# A nanobody against a RelE/ParE family toxin

A phenylalanine stands out from a helix of our target, a type II toxin-antitoxin system RelE/ParE family toxin from Sphingobacteriaceae. Its aromatic ring belongs to a largely helical site that mixes hydrophobic and charged side chains. Every structure and binding outcome here is computed, not measured.

Target: MAQRLIISSAAFDDFDRIIAFNNNRNHSEIYSKKIIKGLFDRFKKLAQNPRLGLRTSQANIYLLIWTDFYIYYKYTDQHSDIIIINVFHQKENI

Starting nanobody: DVQLQESGGGLVQAGGSLRLSCAASGSILSLNRIGWWRQAPGKEREFVARIDSDGSIKLADSVKGRFTISIDSAENTLALQMNRLKPEDTAVYYCFAISEGAYWGQGTQVTVSS

Predicted starting complex, target first:
């Protein structure tokens, strides 16, 4: 289990972008609320099992895919914290 | 669930000032992010300002130097001080928070007449 779950400022900026895009497209905040709640639920599961994601080419950086979202996070056994780095929707072409 | 309620909107002449408040149902200091967005008629809702739990602040470029965002922990409210208001600041202003979810207030109207 991870010692702490830390969400980076960049990841919160990603939340703002995801919320704005979906609210503007849908003229409603209903779907973006479901997305953000779902992301937090996945972060809690990562805290319980930090190696749940796929290894990336960068050391200690993992990718968890949830629905259409790519969650990049950092974890090492030495520093036991989960750090959420970024969240992207697959259609963002990042 | 976090409930947010805005107040302080109204009609003001260009160059004037308004102070918006947002009351939160739980401790405002426990939120990951709290801030303001606005939506003008016929336009998309846009970011105005935010405070993160570490105290960091960001303002949209269009309001820098004119708007100030702050938390009053004693009153458990978020404030937006809006100075040197322009007609293009006319919008519904929404309080917004992130804390294991995304939460919006119902909005308060700000109208800036020339």
């Amino acid at each position: 289990m991870a010692q702490r779950l830390i969400i980076s400022s960049a990841a919160f900026d990603d939340f703002d972008r995801i919320i704005a895009f979906n609210n503007n497209r849908n003229h409603s905040e209903i779907y973006s609320k479901k997305i953000i709640k779902g992301l937090f639920d996945r972060f809690k599961k990562l805290a319980q099992n930090p190696r749940l994601g796929l290894r990336t080419s960068q050391a200690n950086i993992y990718l968890l895919i949830w629905t259409d979202f790519y969650i990049y996070y950092k974890y090492t056994d030495q520093h036991s914290d989960i750090i959420i780095i970024n969240v992207f929707h697959q259609k963002e072409n990042i | 669930d976090v409930q947010l309620q805005e107040s302080g909107g109204g009609l003001v002449q260009a160059g004037g000032s308004l102070r918006l408040s947002c009351a939160a149902s739980g401790s405002i200091l426990s939120l990951n992010r709290i801030g303001w967005w606005r939506q003008a008629p016929g336009k998309e809702r846009e970011f105005v300002a935010r405070i993160d739990s570490d105290g960091s602040i960001k303002l949209a470029d269009s309001v820098k130097g004119r708007f100030t965002i702050s938390i009053d922990s004693a009153e458990n409210t978020l404030a937006l001080q809006m100075n040197r208001l322009k007609p293009e600041d006319t919008a519904v202003y929404y309080c917004f928070a992130i804390s294991e979810g995304a939460y919006w207030g119902q909005g308060t109207q700000v109208t800036v007449s020339s």

Numbering runs sequentially along each chain and follows no antibody scheme. At the start, the binder's CDR1 lies against that phenylalanine, target F12, while CDR3 reaches target F15, I19, I36 and F40. Each round makes replacements in the best design so far and is compared with it.

## Round 1: E100K

Taken alone, the E100K variant may well bind far less tightly than the starting design, according to the prediction. In CDR3, E100 packs on target F40 and forms a salt bridge with target K44. Lysine yields no reliable pose, plausibly because it sets positive charge against positive charge. We keep E100.

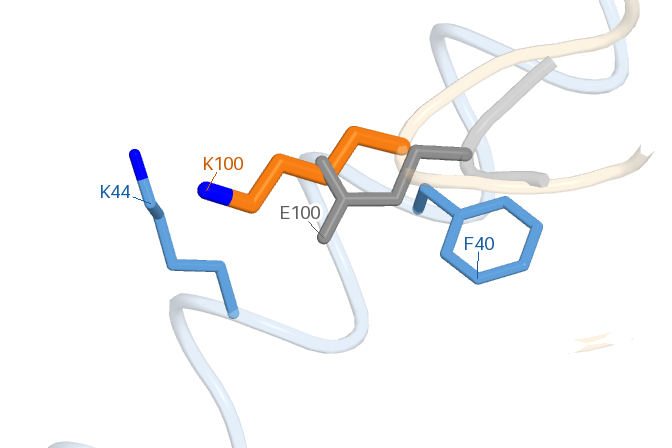
E100K beside target F40 and K44, with the old side chain gray, the new one orange and target residues blue. Only one of the repeated predictions is pictured each time, with dashes for its possible hydrogen bonds; the text counts only contacts that most of the models share.

## Round 2: A102Y

Model output for A102Y: greatly improved binding. This CDR3 alanine touches only target I36. Tyrosine packs on target I19, E29, S32, K33 and I36, hydrogen-bonds to N23 and E29, and bonds through its backbone to K33. The ring probably fills vacant space while its hydroxyl reaches polar partners. Elsewhere, the binder gains hydrogen bonds to target S9. We carry Y102 forward.

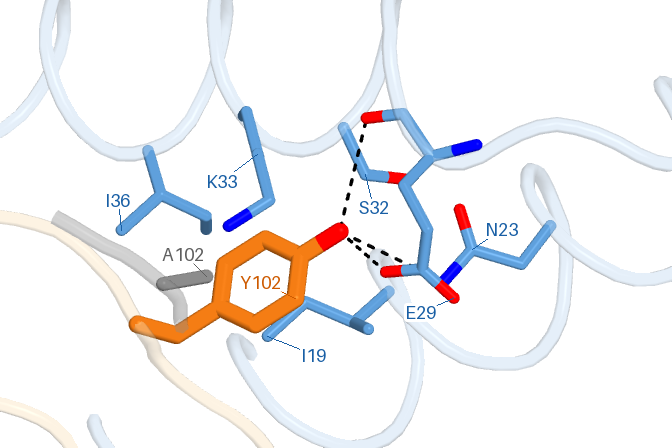
A102Y among target I19, N23, E29, S32, K33 and I36.

## Round 3: D54N+I98Y

Once D54N+I98Y is made, the binder is expected to grip more tightly. Position 54, in CDR2, only grazes target S9 before and after. In CDR3, I98 packs on target F12, F15 and F40. Tyrosine keeps both F12 and F15, trades F40 for I19 and I36, and hydrogen-bonds to the side chain and backbone of target D16. The contacts point toward Y98, but neither replacement is tested alone. Both go forward.

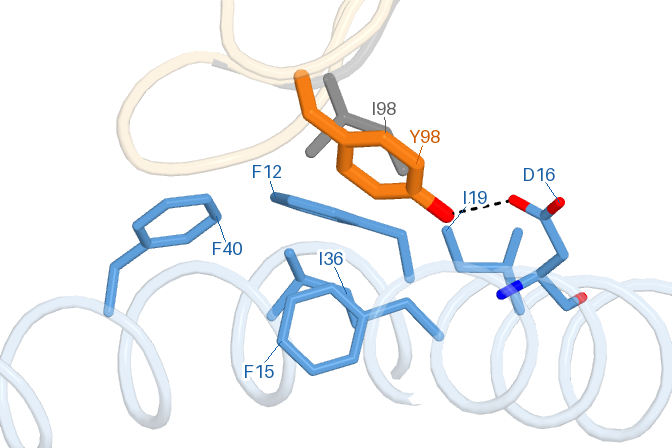
I98Y among target F12, F15, D16, I19, I36 and F40.

## Round 4: G101F

Relative to the best design so far, G101F seems to strongly disfavor complex formation in the model. This CDR3 glycine lightly brushes target I36, K37 and F40, and phenylalanine gives no dependable complex. There may be no room for a ring, so G101 stays.

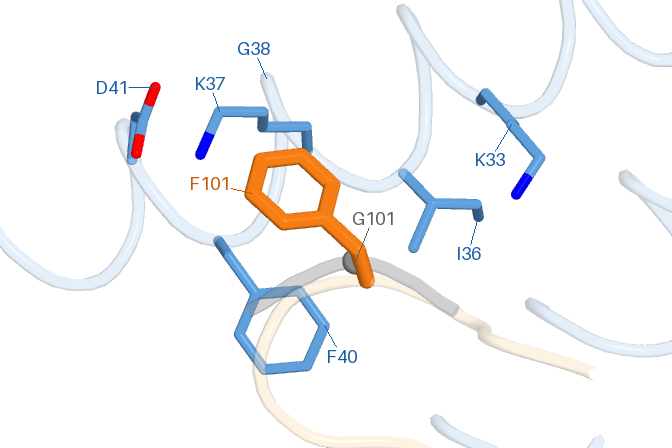
G101F overlaid on the earlier pose, near target I36, K37 and F40.

## Round 5: G101E

The G101E change is predicted to hurt binding badly. Glutamate could in principle pair with target K37, yet no convincing pose emerges. Two unlike side chains give the same result, suggesting that the loop needs glycine's small size or backbone freedom. We retain it.

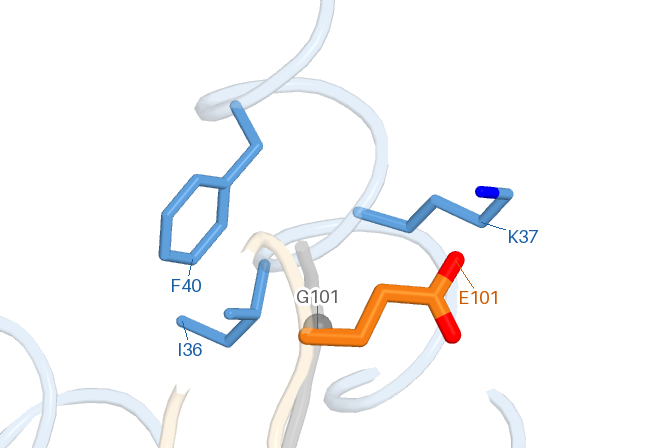
G101E overlaid on the earlier pose, beside target I36, K37 and F40.

## Round 6: E100N

In the prediction, E100N alone may well bind as tightly as the best design so far. Asparagine gives up the packing and salt bridge with target K44 and rests on target K37. The bridge thus looks dispensable, and round 1 more likely reflects added positive charge. E100 stays.

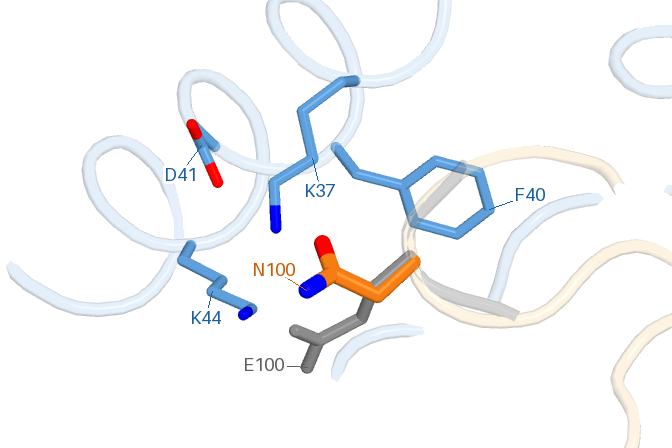
E100N near target K37, F40, D41 and K44.

## Round 7: Y102R

Model output for Y102R: severely impaired binding. Y102 at this point packs on target I19, S32, K33 and I36, hydrogen-bonding to N23, S32 and K33. Arginine produces no trustworthy pose, perhaps because its charge suits neither the isoleucines nor the lysine. Tyrosine remains.

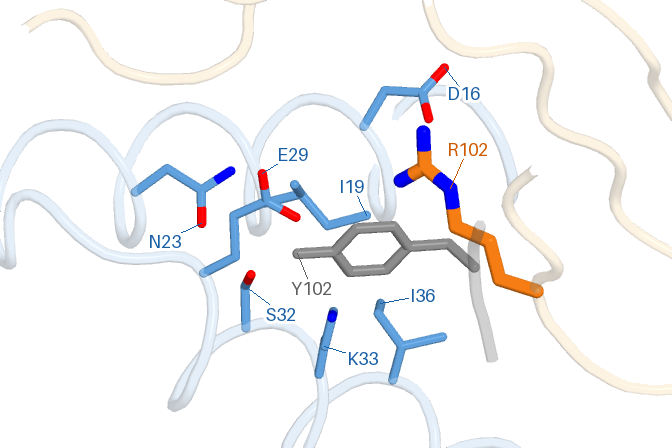
Y102R among target I19, N23, E29, S32, K33 and I36.

## Round 8: N32D+Y102K

With N32D+Y102K, the binder is predicted to grip far more loosely. Binder N32, in CDR1, packs on target F12. The pair puts a negative charge there and a positive one in the tyrosine's place, and no pose is dependable. Lysine may share arginine's difficulty, but we cannot separate the two replacements. Neither is kept.

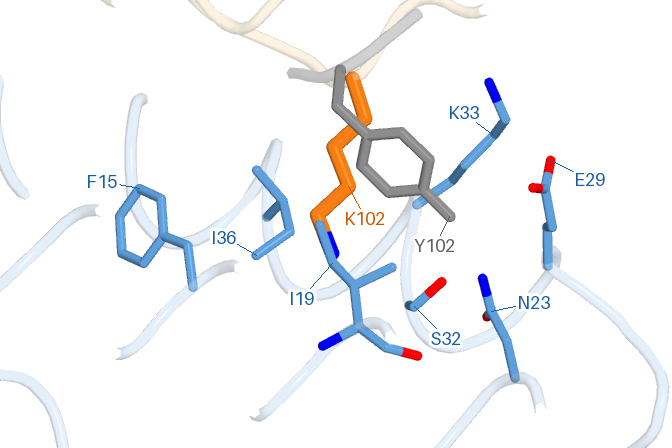
Y102K overlaid on the earlier pose, near target I19, N23, K33 and I36.

## Round 9: Y102L

Y102L seems to disfavor the modelled complex. Leucine preserves the packing on target I19, S32, K33 and I36 but loses the position's hydrogen bonds. The binder's framework also loses bonds to target N24 and E29. Hydrophobic bulk apparently does only part of tyrosine's job, so Y102 stays.

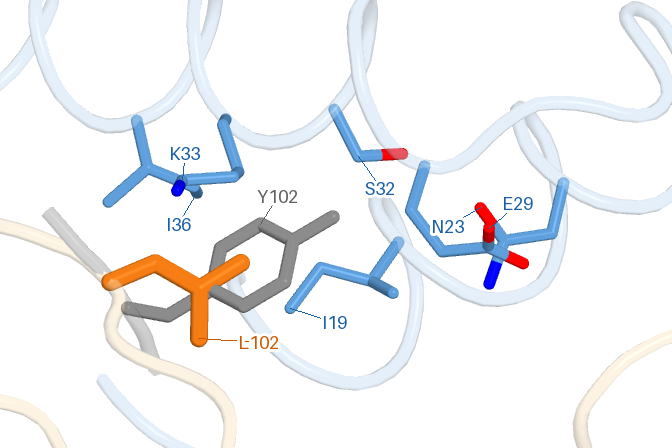
Y102L among target I19, N23, S32, K33 and I36.

## Round 10: N32F

The N32F change hurts predicted binding. Phenylalanine extends the packing from target F12 to L5, I7 and F40. Meanwhile, binder R33 loses its salt bridges to target D13 and D16 and its hydrogen bond to S9. The ring may displace CDR1, though the contacts do not settle the cause. We keep N32.

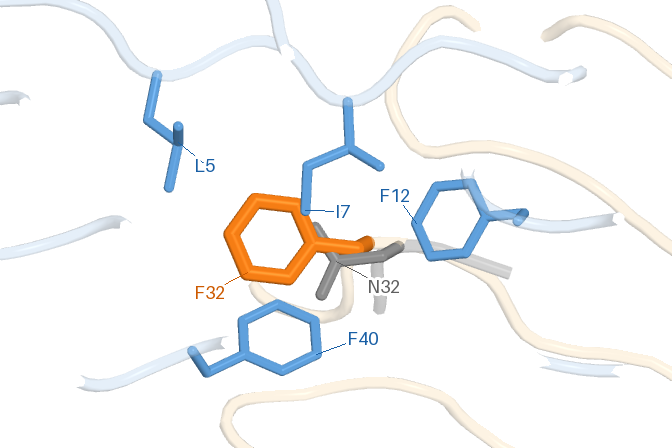
N32F against target L5, I7, F12 and F40.

## Round 11: R50I+Y98N

The R50I+Y98N variant may well bind far less tightly, as modelled. R50, in CDR2, has only marginal contact with target S9 and D13 here, whereas Y98 spans the hydrophobic patch and bonds to target D16. The variant has no credible pose. Losing the ring is a plausible cause, but it is not isolated, and both replacements are dropped.

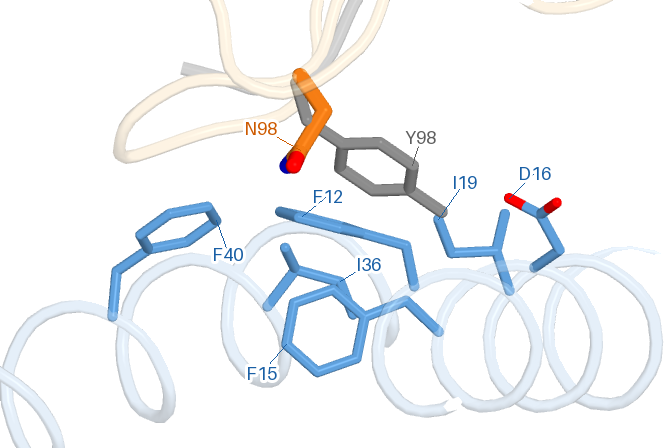
Y98N overlaid on the earlier pose, near target F12, F15, D16, I19 and I36.

## Round 12: D52H+Y102Q

Model output for D52H+Y102Q: sharply impaired binding, without a reliable pose. Histidine replaces a CDR2 aspartate that hydrogen-bonds to target S9. Glutamine offers polar groups but lacks tyrosine's broad face for target I19 and I36. Either could be responsible, and we keep neither.

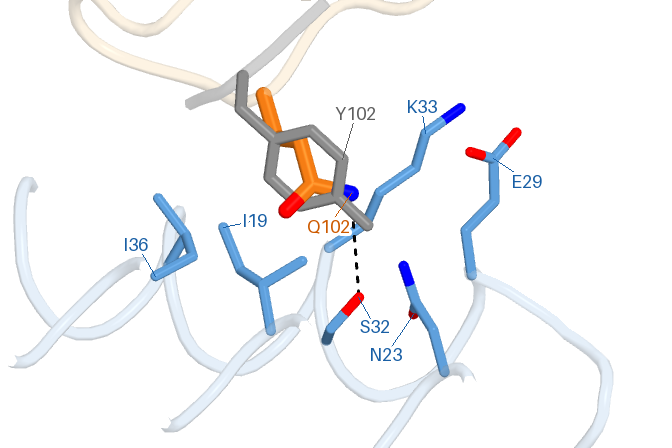
Y102Q among target I19, N23, S32, K33 and I36.

## Round 13: R33S

Once R33S is made, the binder should grip more tightly, by prediction. This CDR1 arginine forms salt bridges with target D13 and D16, bonds to the S9 backbone and packs on F12. Serine keeps only the F12 contact. However, binder R50 replaces D52 as a hydrogen-bond partner of target S9 and now pairs with both target aspartates, while binder N32 reaches target I7. Removing one arginine may let the other settle in. S33 goes forward.

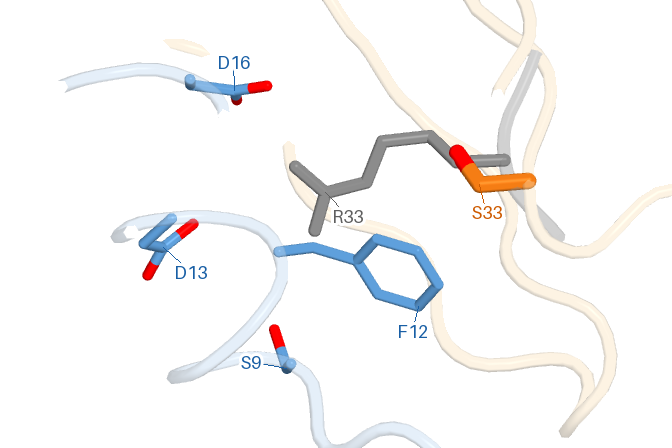
R33S beside target S9, F12, D13 and D16.

## Round 14: Y102I

Against the best design so far, Y102I seems to disfavor complex formation in the model. Isoleucine packs on target K33 and I36 but loses I19, S32 and the hydrogen bonds to N23 and S32. Binder R50 also releases target S9. Like leucine, it probably lacks the reach and polar tip, so tyrosine stays.

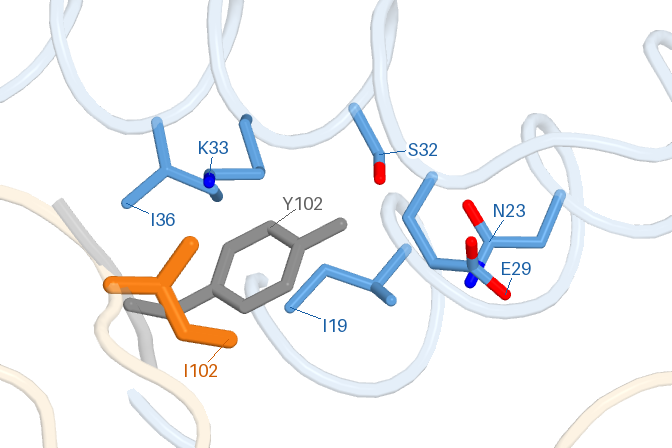
Y102I among target I19, N23, S32, K33 and I36.

## Round 15: K58I

The K58I change is computed to hurt binding severely. K58, in CDR2, packs on target D13 and forms a salt bridge with it. Isoleucine leaves no convincing pose, suggesting that this acidic spot wants a charged partner. K58 remains.

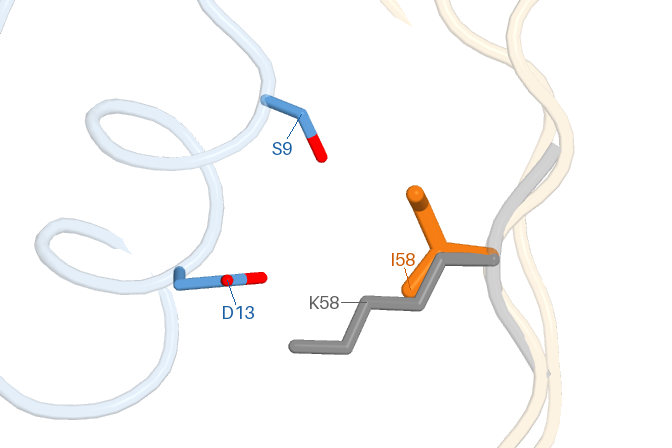
K58I overlaid on the earlier pose, near target S9 and D13.

## Round 16: D52A

Taken alone, D52A may well leave predicted affinity about where it is. Aspartate and alanine both pack on target F12. With the bond to target S9 already gone, the carboxylate appears to add little. We keep D52.

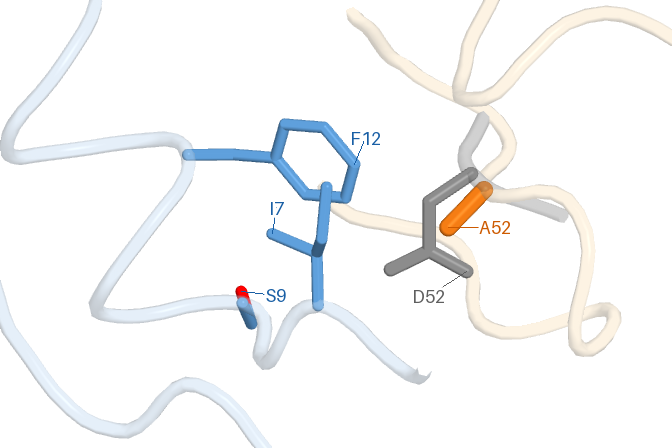
D52A near target I7, S9 and F12.

## What this target wants

The best design overall comes from round 13. It carries R33S+D54N+I98Y+A102Y and is predicted to bind far better than the start, with a confidently modelled interface.

Final nanobody: DVQLQESGGGLVQAGGSLRLSCAASGSILSLNSIGWWRQAPGKEREFVARIDSNGSIKLADSVKGRFTISIDSAENTLALQMNRLKPEDTAVYYCFAYSEGYYWGQGTQVTVSS

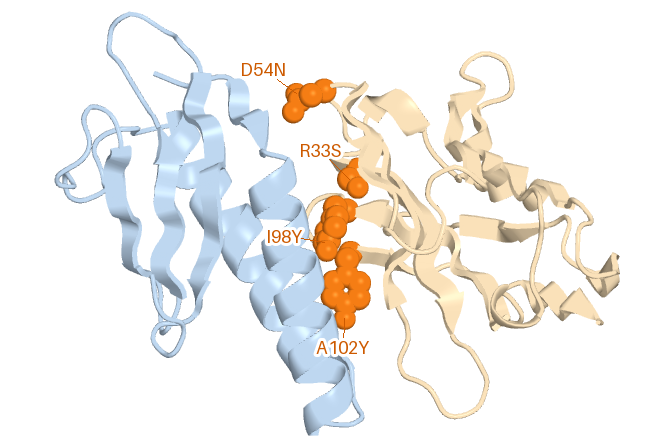
The final complex, with the target pale blue, the binder pale orange and side chains that differ from the start as orange spheres.

The predictions favor CDR3 side chains that combine an aromatic face with a polar tip. Binder Y102 covers target I19 and I36 while bonding to N23 and S32, and no alternative tried matches it. Y98, supported only by paired replacements, covers target F12, F15, I19, I36 and F40 while bonding to D16. Position 101 is best left as glycine, and position 100 accepts glutamate or asparagine.

At the target's acidic D13 and D16, the models favor positive charge from CDR2, through K58 and probably R50, with serine at binder position 33. Position 52 tolerates alanine. The things to avoid are positive charge at binder positions 100 and 102, bulk at 101, phenylalanine at 32 and a hydrophobic replacement for K58.